User: How can an antibody grip a surface that mixes exposed hydrophobic side chains, a serine- and glycine-rich stretch, and charges of both signs? My target is the bacterial ethanolamine utilization protein EutN.

Target: MILAKVIGTVVATQKAQKMEGIKLLLLEKIDPVTMKGKNDFVVSMDSVGAGIGEIVFYVSGSGARFTNVTEGKPTDSAIIAIVDFIEKDGKYTYQKD

Starting Fv: VH: QVQLQESGPGLVKPSETLSLTCTVSGFSITFDDWHWVRQAPGKGLEWLGVIFFYGKIKYNTPFTSRLTISVDTSKNQFSLKLSSVTAADTAVYYCAREDFDGSYHWGQGTLVTVSS VL: EIVLTQSPDFQSVTPKEKVTITCRASQSVYYYLHWYQQKPDQSPKLLIKHASTLQSGIPSRFSGSGSGTDFTLTINSLEAEDAATYYCQQDFIAPYTFGQGTKLEIK

Computed backbone of the complex, before any changes:
């Protein structure tokens, strides 16, 4: 599992039919302690309805193709959770609104 | 330095249950995906199933009624049980780790012979 | 189930020559096809991931190509140590499947 921030949407018109019903999001990997972006990016299929600015977990490998929305799709990366908060030593390093 | 080691009985009688354990060292089993694959003597490789780190399990179709894959996180182990074995289940059994990049890392394998 | 068919089943090859092994899938697996080398009494060893990505520690004489249904493993300038059985494998959809294998021997 890798922590990332949703920073954009990816649209591919020519391949939409093979990927129909799948939203592609542009993610930036995040340091979970500093909450700063690592300038390291991945395109991921959204299986949980994440929006821009949200912090998410995503998965890769063959397991990325067996979420509810990704089965049978040619993806290496799927978002599996939206993060509500991150706590360290009794203090939130991140809290969603 | 992640290591996978298969263990279990090398001989199982027909109609009994074959039980194997893969012990993982140097890495937490709560991450990555864990596979079982077998190879009958002189034959090709046959995928048996996987447990994904998020809990989903997939079995190869002929095994869905006989095969159970399970995880013991406290022992950092995952296991295979194959019920109602016959001589056709004689094989080298491998456990394998699929890492986050989708690369596969194999144990050394253990031969299980099904014989009276 | 996706059937992977390798060709040839067996090949006897002179050292230093180029070897080509093919794998054909019964339906598209996109690029989710991998190549393994297996020597007698050893575990399979991953050579190529995702059709063309050479794994760390694998000699550069090995390469892979293809996508969809047709894939190729190439060994440029065969070495004696390359005598082994080679398998393709797909992990696009379950059940994950292997080709029947290609045995290479050195003349």
């Amino acid at each position: 599992m890798i922590l990332a921030k949703v920073i954009g949407t990816v649209v591919a018109t020519q391949k939409a039919q093979k990927m129909e019903g799948i939203k592609l999001l542009l993610l930036e990997k995040i340091d979970p302690v500093t909450m700063k972006g690592k300038n390291d990016f991945v395109v991921s299929m959204d299986s949980v309805g994440a929006g821009i600015g949200e912090i998410v977990f995503y998965v890769s490998g063959s397991g990325a193709r067996f979420t509810n929305v990704t089965e049978g799709k040619p993806t290496d990366s799927a978002i599996i959770a939206i993060v509500d908060f991150i706590e360290k030593d009794g203090k939130y390093t991140y809290q969603k609104d | 330095q992640v290591q996978l080691q298969e263990s279990g009985p090398g001989l199982v009688k027909p109609s009994e249950t074959l039980s194997l354990t893969c012990t993982v060292s140097g890495f937490s089993i709560t991450f990555d995906d864990w596979h079982w694959v077998r190879q009958a003597p002189g034959k090709g490789l046959e995928w048996l199933g996987v447990i994904f780190f998020y809990g989903k399990i997939k079995y190869n179709t002929p095994f869905t009624s006989r095969l159970t894959i399970s995880v013991d996180t406290s022992k950092n182990q995952f296991s295979l049980k194959l019920s109602s074995v016959t001589a056709a289940d004689t094989a080298v059994y491998y456990c394998a780790r699929e890492d986050f990049d989708g690369s596969y890392h194999w144990g050394q394998g253990t031969l299980v012979t099904v014989s009276s | 189930e996706i059937v992977l068919t390798q060709s040839p089943d067996f090949q006897s090859v002179t050292p230093k020559e180029k070897v080509t092994i093919t794998c054909r899938a019964s339906q598209s697996v996109y690029y989710y096809l991998h190549w393994y080398q297996q020597k007698p009494d050893q575990s399979p060893k991953l050579l190529i991931k995702h059709a063309s990505t050479l794994q760390s520690g694998i000699p550069s004489r090995f390469s892979g190509s293809g996508s969809g249904t047709d894939f190729t493993l190439t060994i440029n300038s065969l070495e004696a140590e390359d005598a082994a059985t080679y398998y393709c494998q797909q992990d696009f959809i379950a059940p994950y499947t292997f080709g029947q294998g290609t045995k290479l021997e050195i003349k």

Expert: It has to match shape and polarity together. The structures and outcomes I describe are a model's predictions, plausible but not verified by measurement. H: and L: mark the antibody's heavy and light chains, unprefixed residues belong to EutN, and numbering runs sequentially along each chain. The parent is the best design so far.

User: H:Tyr54 hydrogen-bonds to the Gly63 backbone, and H:Phe100 rests against Ile2, Tyr58 and Ser60. True or false: H:Y54R with H:F100Y strengthens predicted binding.

Expert: False; predicted binding gets weaker, so the parent stays. The variant cannot be placed reliably on EutN, leaving no contacts to show which mutation is responsible.

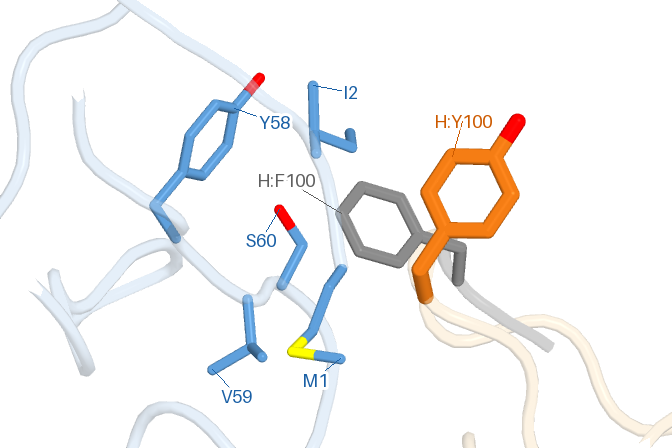
H:F100Y near target Ile2, Tyr58 and Ser60, with the old side chain gray, the new one orange and target residues blue. Each close-up shows one of several predicted models, with close polar atoms joined by dashes; the text follows the consensus of the predictions, so the two can differ.

User: Consider H:F100E, at that same phenylalanine, with L:Y31K, where the tyrosine hydrogen-bonds to Asp76. Do they raise, lower or preserve predicted binding?

Expert: They raise it, and this variant becomes the parent. H:Glu100 keeps the Ile2 contact and a backbone hydrogen bond to Ser60, while L:Lys31 forms a salt bridge with Asp76. That charge pairing may help, although H:Lys56 loses its bridge to Glu71 and neither mutation is tested alone.

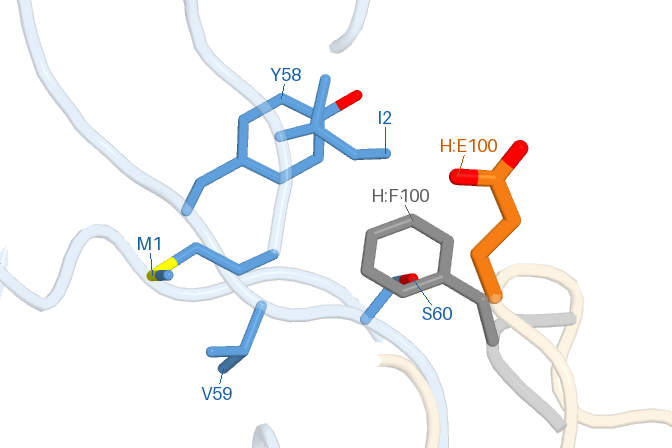
H:F100E beside target Ile2, Tyr58 and Ser60.

User: H:Tyr104 only grazes Ser62, whereas L:Tyr32 lies against Arg65, Pro74 and Asp76 and hydrogen-bonds to the backbone of Pro74 and Thr75. With H:Y104H and L:Y32L, is modelled binding increased, decreased or unchanged?

Expert: Decreased, so neither is kept. No dependable bound structure emerges, but leucine may be a poor substitute for a broad, flat ring at L:32.

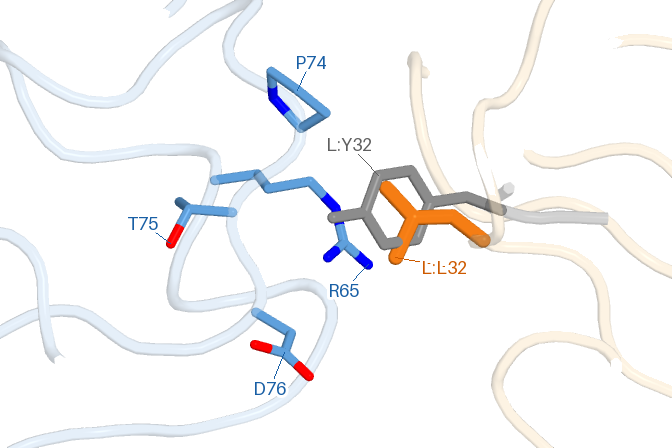
L:Y32L with target Arg65, Pro74, Thr75 and Asp76.

User: H:Trp34 has no lasting target contact, while L:Tyr96 touches Phe66 and hydrogen-bonds to Ser62. Would you expect H:W34L with L:Y96F to destabilise the complex?

Expert: No, predicted stability stays about the same, and the parent stands. H:Leu34 makes no steady contact either. L:Phe96 still meets Ser62 and Phe66 without the hydrogen bond, suggesting that the hydroxyl is dispensable.

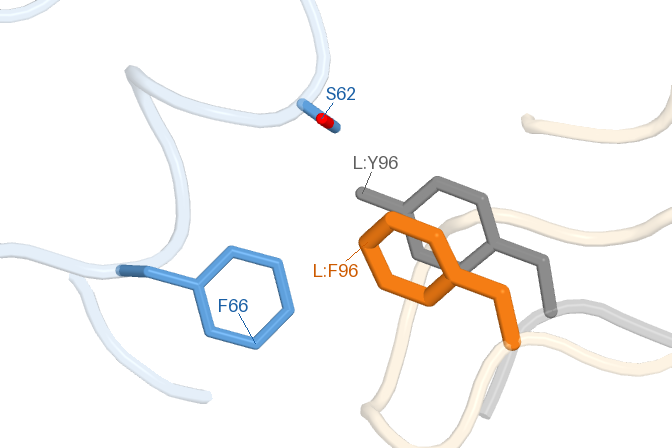
L:Y96F next to target Ser62 and Phe66.

User: Now pair L:Y96F with H:E100Y, replacing the glutamate that contacts Ile2 and Ser60. Does this variant gain or lose predicted affinity?

Expert: Neither, so the parent remains. H:Tyr100 reaches Met1 and Ile2 and makes backbone hydrogen bonds with Ser60 and Gly61, while L:Phe96 again lacks the bond to Ser62. Packing lost elsewhere, including H:Tyr54 against Val59, may offset the additions.

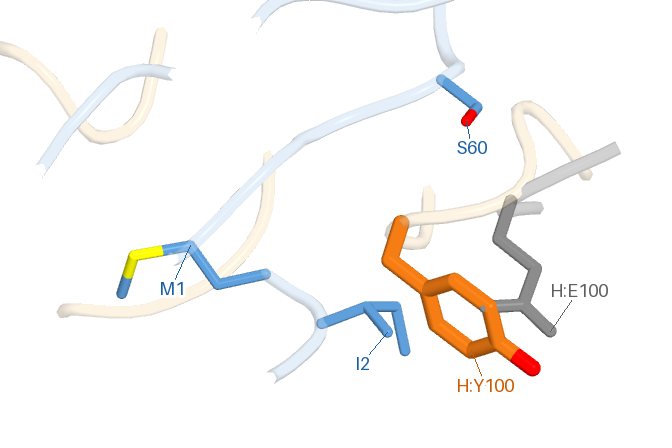
H:E100Y alongside target Met1, Ile2 and Ser60.

User: H:D101H changes a residue with no steady contact, and L:Y96E removes the ring beside Ser62 and Phe66. Would swapping the parent for this variant improve our hit?

Expert: No, it is predicted to be a lateral change and is not adopted. H:His101 stays unengaged, and L:Glu96 touches Phe66 but leaves Ser62. H:Phe52 now meets that serine, which may compensate.

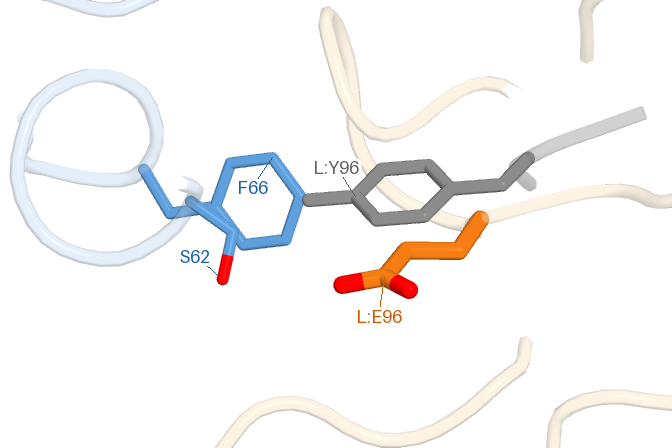
L:Y96E near target Ser62 and Phe66.

User: H:Lys56 hydrogen-bonds to the backbone of Phe66, a residue that L:Ala94 also touches. True or false: H:K56W with L:A94M strengthens predicted binding.

Expert: False; predicted binding is essentially unchanged, and the parent stays. H:Trp56 only skims Phe66, Thr67 and Asn68, while L:Met94 retains the Phe66 contact. The extra bulk apparently finds little useful surface to bury.

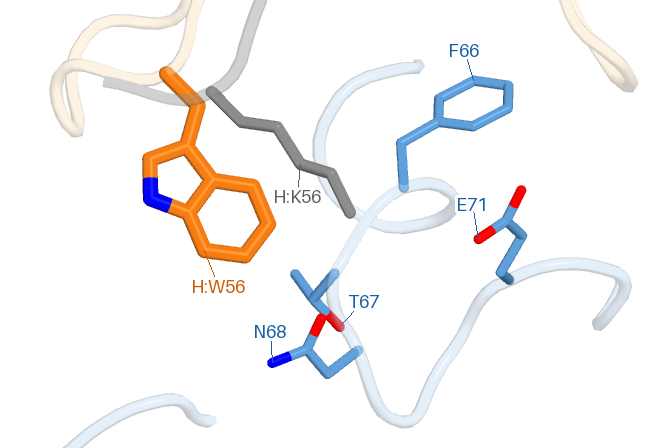
H:K56W with target Phe66, Thr67, Asn68 and Glu71.

User: H:Lys58 touches Phe66 and forms a salt bridge with Glu71; L:Asp91 touches Ser62 and forms one with Arg65. Consider H:K58Y with L:D91R. Do they raise, lower or preserve modelled binding?

Expert: They lower it sharply and are discarded. There is no trustworthy pose to inspect, but both mutations remove a complementary charge, and L:Arg91 would plausibly repel Arg65.

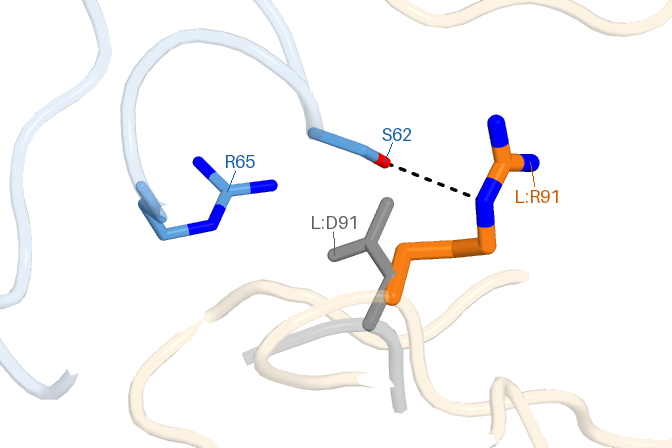
L:D91R beside target Ser62 and Arg65.

User: H:Phe31 brushes Met1, and L:Tyr32 both packs and hydrogen-bonds around Pro74. Classify predicted binding after H:F31H with L:Y32F as increased, decreased or unchanged.

Expert: Essentially unchanged, so we keep the parent. H:His31 remains marginal. L:Phe32 gives up the hydrogen bonds yet covers Arg65, Pro74, Thr75 and Asp76, suggesting that the ring matters more than its hydroxyl.

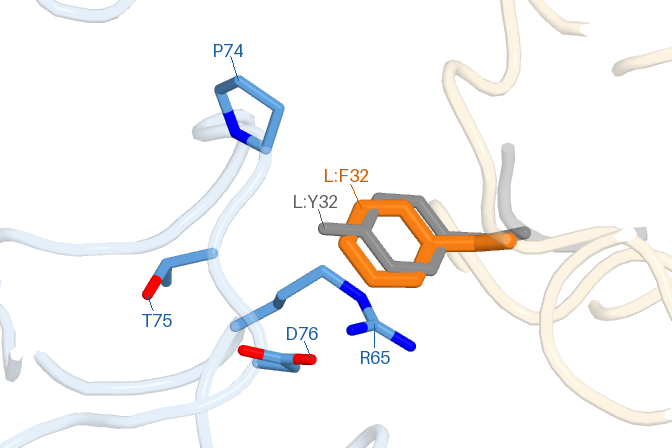
L:Y32F among target Arg65, Pro74, Thr75 and Asp76.

User: H:Phe53 sits against hydrophobic Met1, Val59 and Ile80, and L:Ala94 against Phe66. Would you expect H:F53T with L:A94T to destabilise the complex?

Expert: No, the complex is predicted to be much more stable, and this is the new parent. H:Thr53 scarcely reaches Met1 and Val59, and L:Thr94 stays on Phe66. Elsewhere, H:Phe31 gains a backbone-to-backbone hydrogen bond with Met1, and H:Lys56 regains its bridge to Glu71. A smaller residue at H:53 may let neighbouring loops settle better, though the pairing prevents assigning credit.

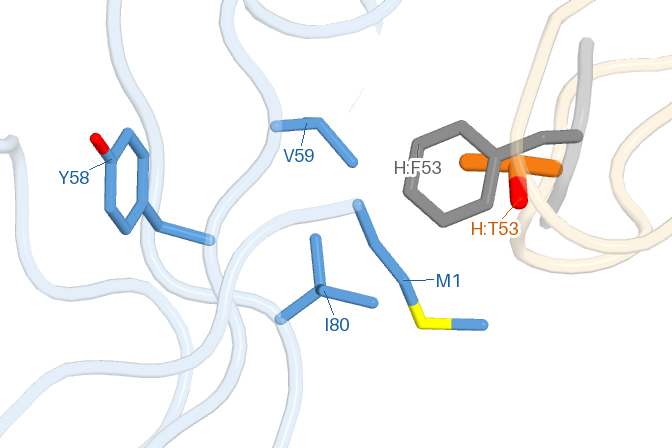
H:F53T near target Met1, Val59 and Ile80.

User: H:Phe31 now has that bond to Met1, while L:Ile93 hardly meets Phe66. Tell me whether the H:F31S, L:I93R variant gains or loses predicted affinity.

Expert: Neither, and the parent holds. H:Ser31 only grazes Met1, as L:Arg93 does Phe66 and Gly72. The Met1 hydrogen bond and the H:Lys56 salt bridge disappear without evident cost, so they probably do not explain the previous gain by themselves.

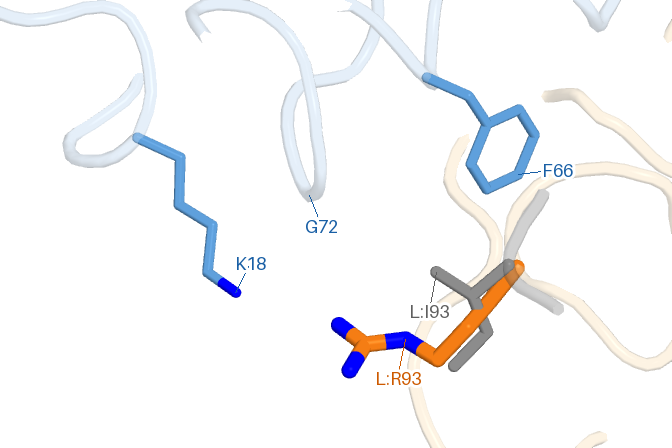
L:I93R with target Lys18, Phe66 and Gly72.

User: H:Thr30 lightly touches Met1, and L:Tyr32 still spans Arg65, Pro74 and Asp76. Would adopting H:T30Y with L:Y32D improve our hit?

Expert: No, it is a predicted setback, so the parent stays. H:Tyr30 packs against Met1 and L:Asp32 pairs with Arg65, but the old ring's packing and hydrogen bonds vanish. L:Lys31 also loses its bridge to Asp76, and L:Phe92 leaves Gly72 and Lys73. A new salt bridge seems unable to replace a ring that supports its neighbours.

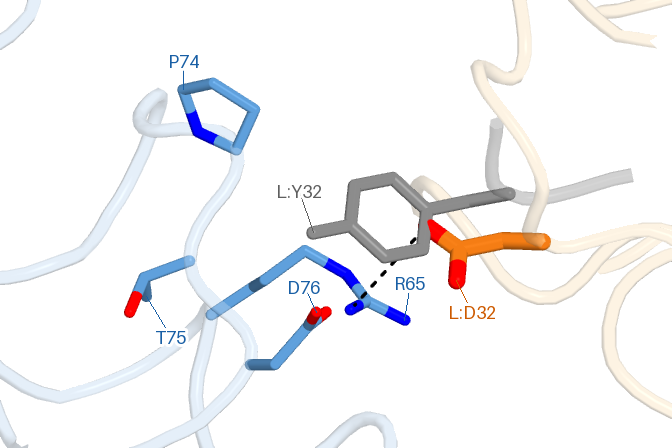
L:Y32D beside target Arg65, Pro74, Thr75 and Asp76.

User: H:Glu100 contacts Ile2 and Ser60, and L:Tyr96 contacts Ser62 and Phe66. True or false: H:E100D with L:Y96F strengthens predicted binding.

Expert: True, predicted binding improves, and both mutations enter the parent. H:Asp100 keeps the same contacts, L:Phe96 keeps its packing without the Ser62 hydrogen bond, and H:Phe31 settles against Met1. Earlier variants containing L:Y96F are neutral, which hints at a benefit from the shorter acid, but their parent differs and the contacts offer no clear explanation.

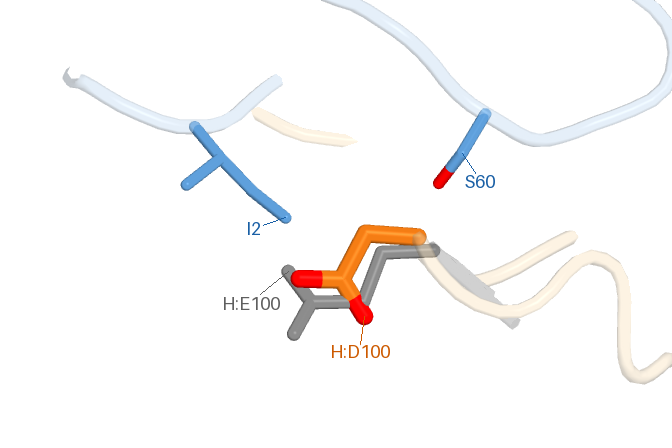
H:E100D next to target Ile2 and Ser60.

User: H:Glu98 hydrogen-bonds to the backbone and side chain of Ser62, while L:Phe92 covers Arg65, Gly72, Lys73 and Pro74. Consider H:E98N with L:F92E. Is computed binding raised, lowered or preserved?

Expert: Greatly lowered, and the variant is dropped. Its placement is too uncertain to read contacts from. Asparagine may be too short to reach Ser62, and glutamate lacks phenylalanine's flat nonpolar face; either could be responsible.

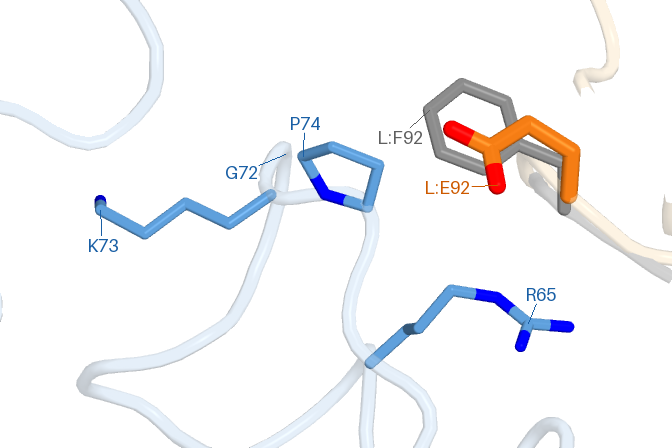
L:F92E among target Arg65, Gly72, Lys73 and Pro74.

User: L:Tyr30 rests on Pro74, which L:Tyr32 also touches along with Arg65, Thr75 and Asp76. How would you classify predicted binding with L:Y30E and L:Y32M: increased, decreased or unchanged?

Expert: Decreased by a wide margin, leaving the parent in place. L:Glu30 still touches Pro74, but L:Met32 holds only Arg65. Again L:Lys31 loses its Asp76 bridge and L:Phe92 loses Gly72 and Lys73. This fits a need for a ring at L:32, although the added acid may also contribute.

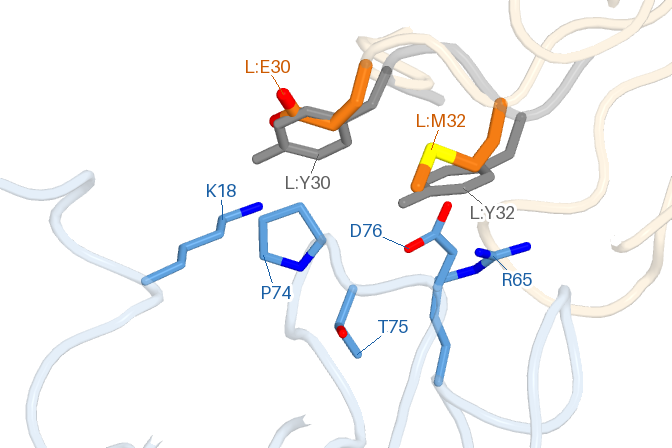
L:Y32M and L:Y30E near target Arg65, Pro74 and Asp76.

User: H:Phe52 lies over Gly63 and Phe66, and H:Tyr104 just reaches Ser62. Would you expect H:F52T with H:Y104T to destabilise the complex?

Expert: Yes, the modelled complex is less stable, so neither is carried forward. H:Thr52 keeps Phe66 but loses Gly63, H:Thr104 has no steady contact, and H:Lys56 loses its polar links to Phe66 and Glu71. Glycine leaves backbone exposed, which a ring probably covers better than threonine does.

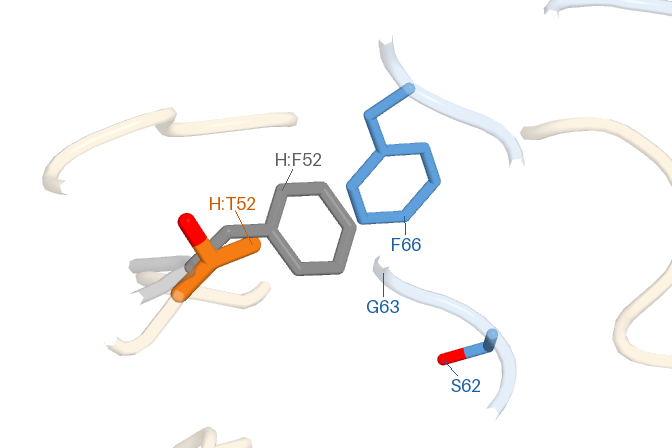
H:F52T with target Ser62, Gly63 and Phe66.

User: H:Tyr54 touches Val59 and Ile80 and hydrogen-bonds to Gly63, while L:Thr94 meets Phe66. Does the H:Y54W, L:T94A variant gain or lose predicted affinity?

Expert: Neither, so the parent is retained. H:Trp54 trades the hydrogen bond for added packing against Phe66 and Thr67, and L:Ala94 still meets Phe66. Tolerance of the return to alanine suggests that H:F53T drives the earlier large gain, though the tryptophan could mask a loss.

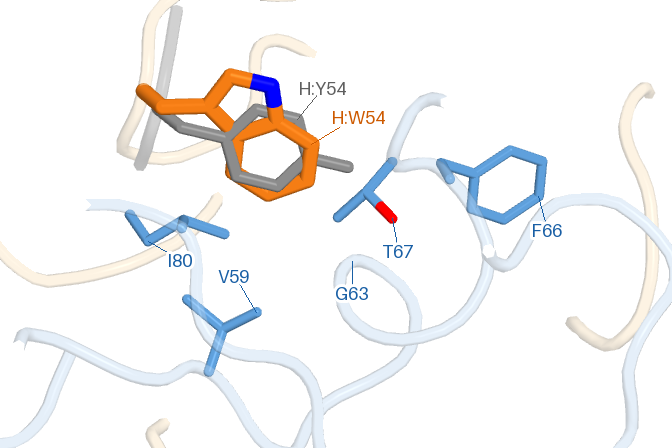
H:Y54W beside target Val59, Gly63, Phe66, Thr67 and Ile80.

User: Which design comes out best overall?

Expert: The one carrying H:F53T, H:F100D, L:Y31K, L:A94T and L:Y96F. It is predicted to bind far better than the start, with moderate confidence in its interface.

Its sequence: VH: QVQLQESGPGLVKPSETLSLTCTVSGFSITFDDWHWVRQAPGKGLEWLGVIFTYGKIKYNTPFTSRLTISVDTSKNQFSLKLSSVTAADTAVYYCAREDDDGSYHWGQGTLVTVSS VL: EIVLTQSPDFQSVTPKEKVTITCRASQSVYKYLHWYQQKPDQSPKLLIKHASTLQSGIPSRFSGSGSGTDFTLTINSLEAEDAATYYCQQDFITPFTFGQGTKLEIK

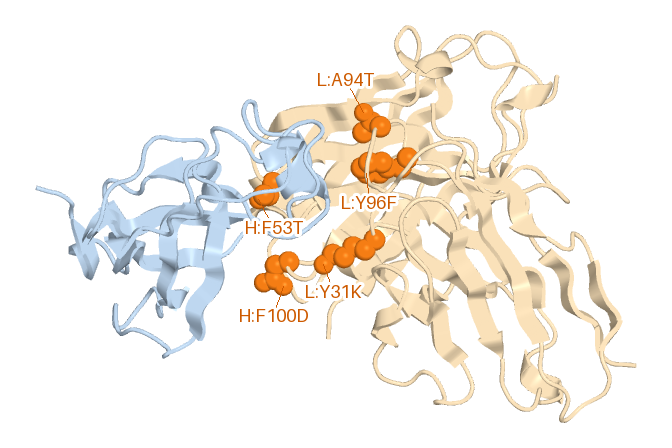
The final complex, with the target pale blue, the binder pale orange and side chains that differ from the start as orange spheres.

User: What does this target want from a binder?

Expert: The predictions favor aromatic faces around Arg65 and Pro74, supplied by tyrosine or phenylalanine at L:32 together with L:Phe92 and L:Tyr30. They also favor rings at H:52 and H:54 over the surface around Gly63. The preferred polar partners are H:Glu98 for Ser62, L:Asp91 for Arg65, L:Lys31 for Asp76 and H:Lys58 for Glu71. Compact H:Thr53 and H:Asp100 accompany predicted gains, while H:31, H:56, L:93, L:94 and L:96 tolerate variety.

Because the mutations come in pairs, these individual assignments are inferences. They argue against nonaromatic residues at L:32, a positive charge facing Arg65, and stripping the acid from H:98 or the rings from H:52 and L:92. Simply adding bulk brings no predicted gain, even where it adds contacts.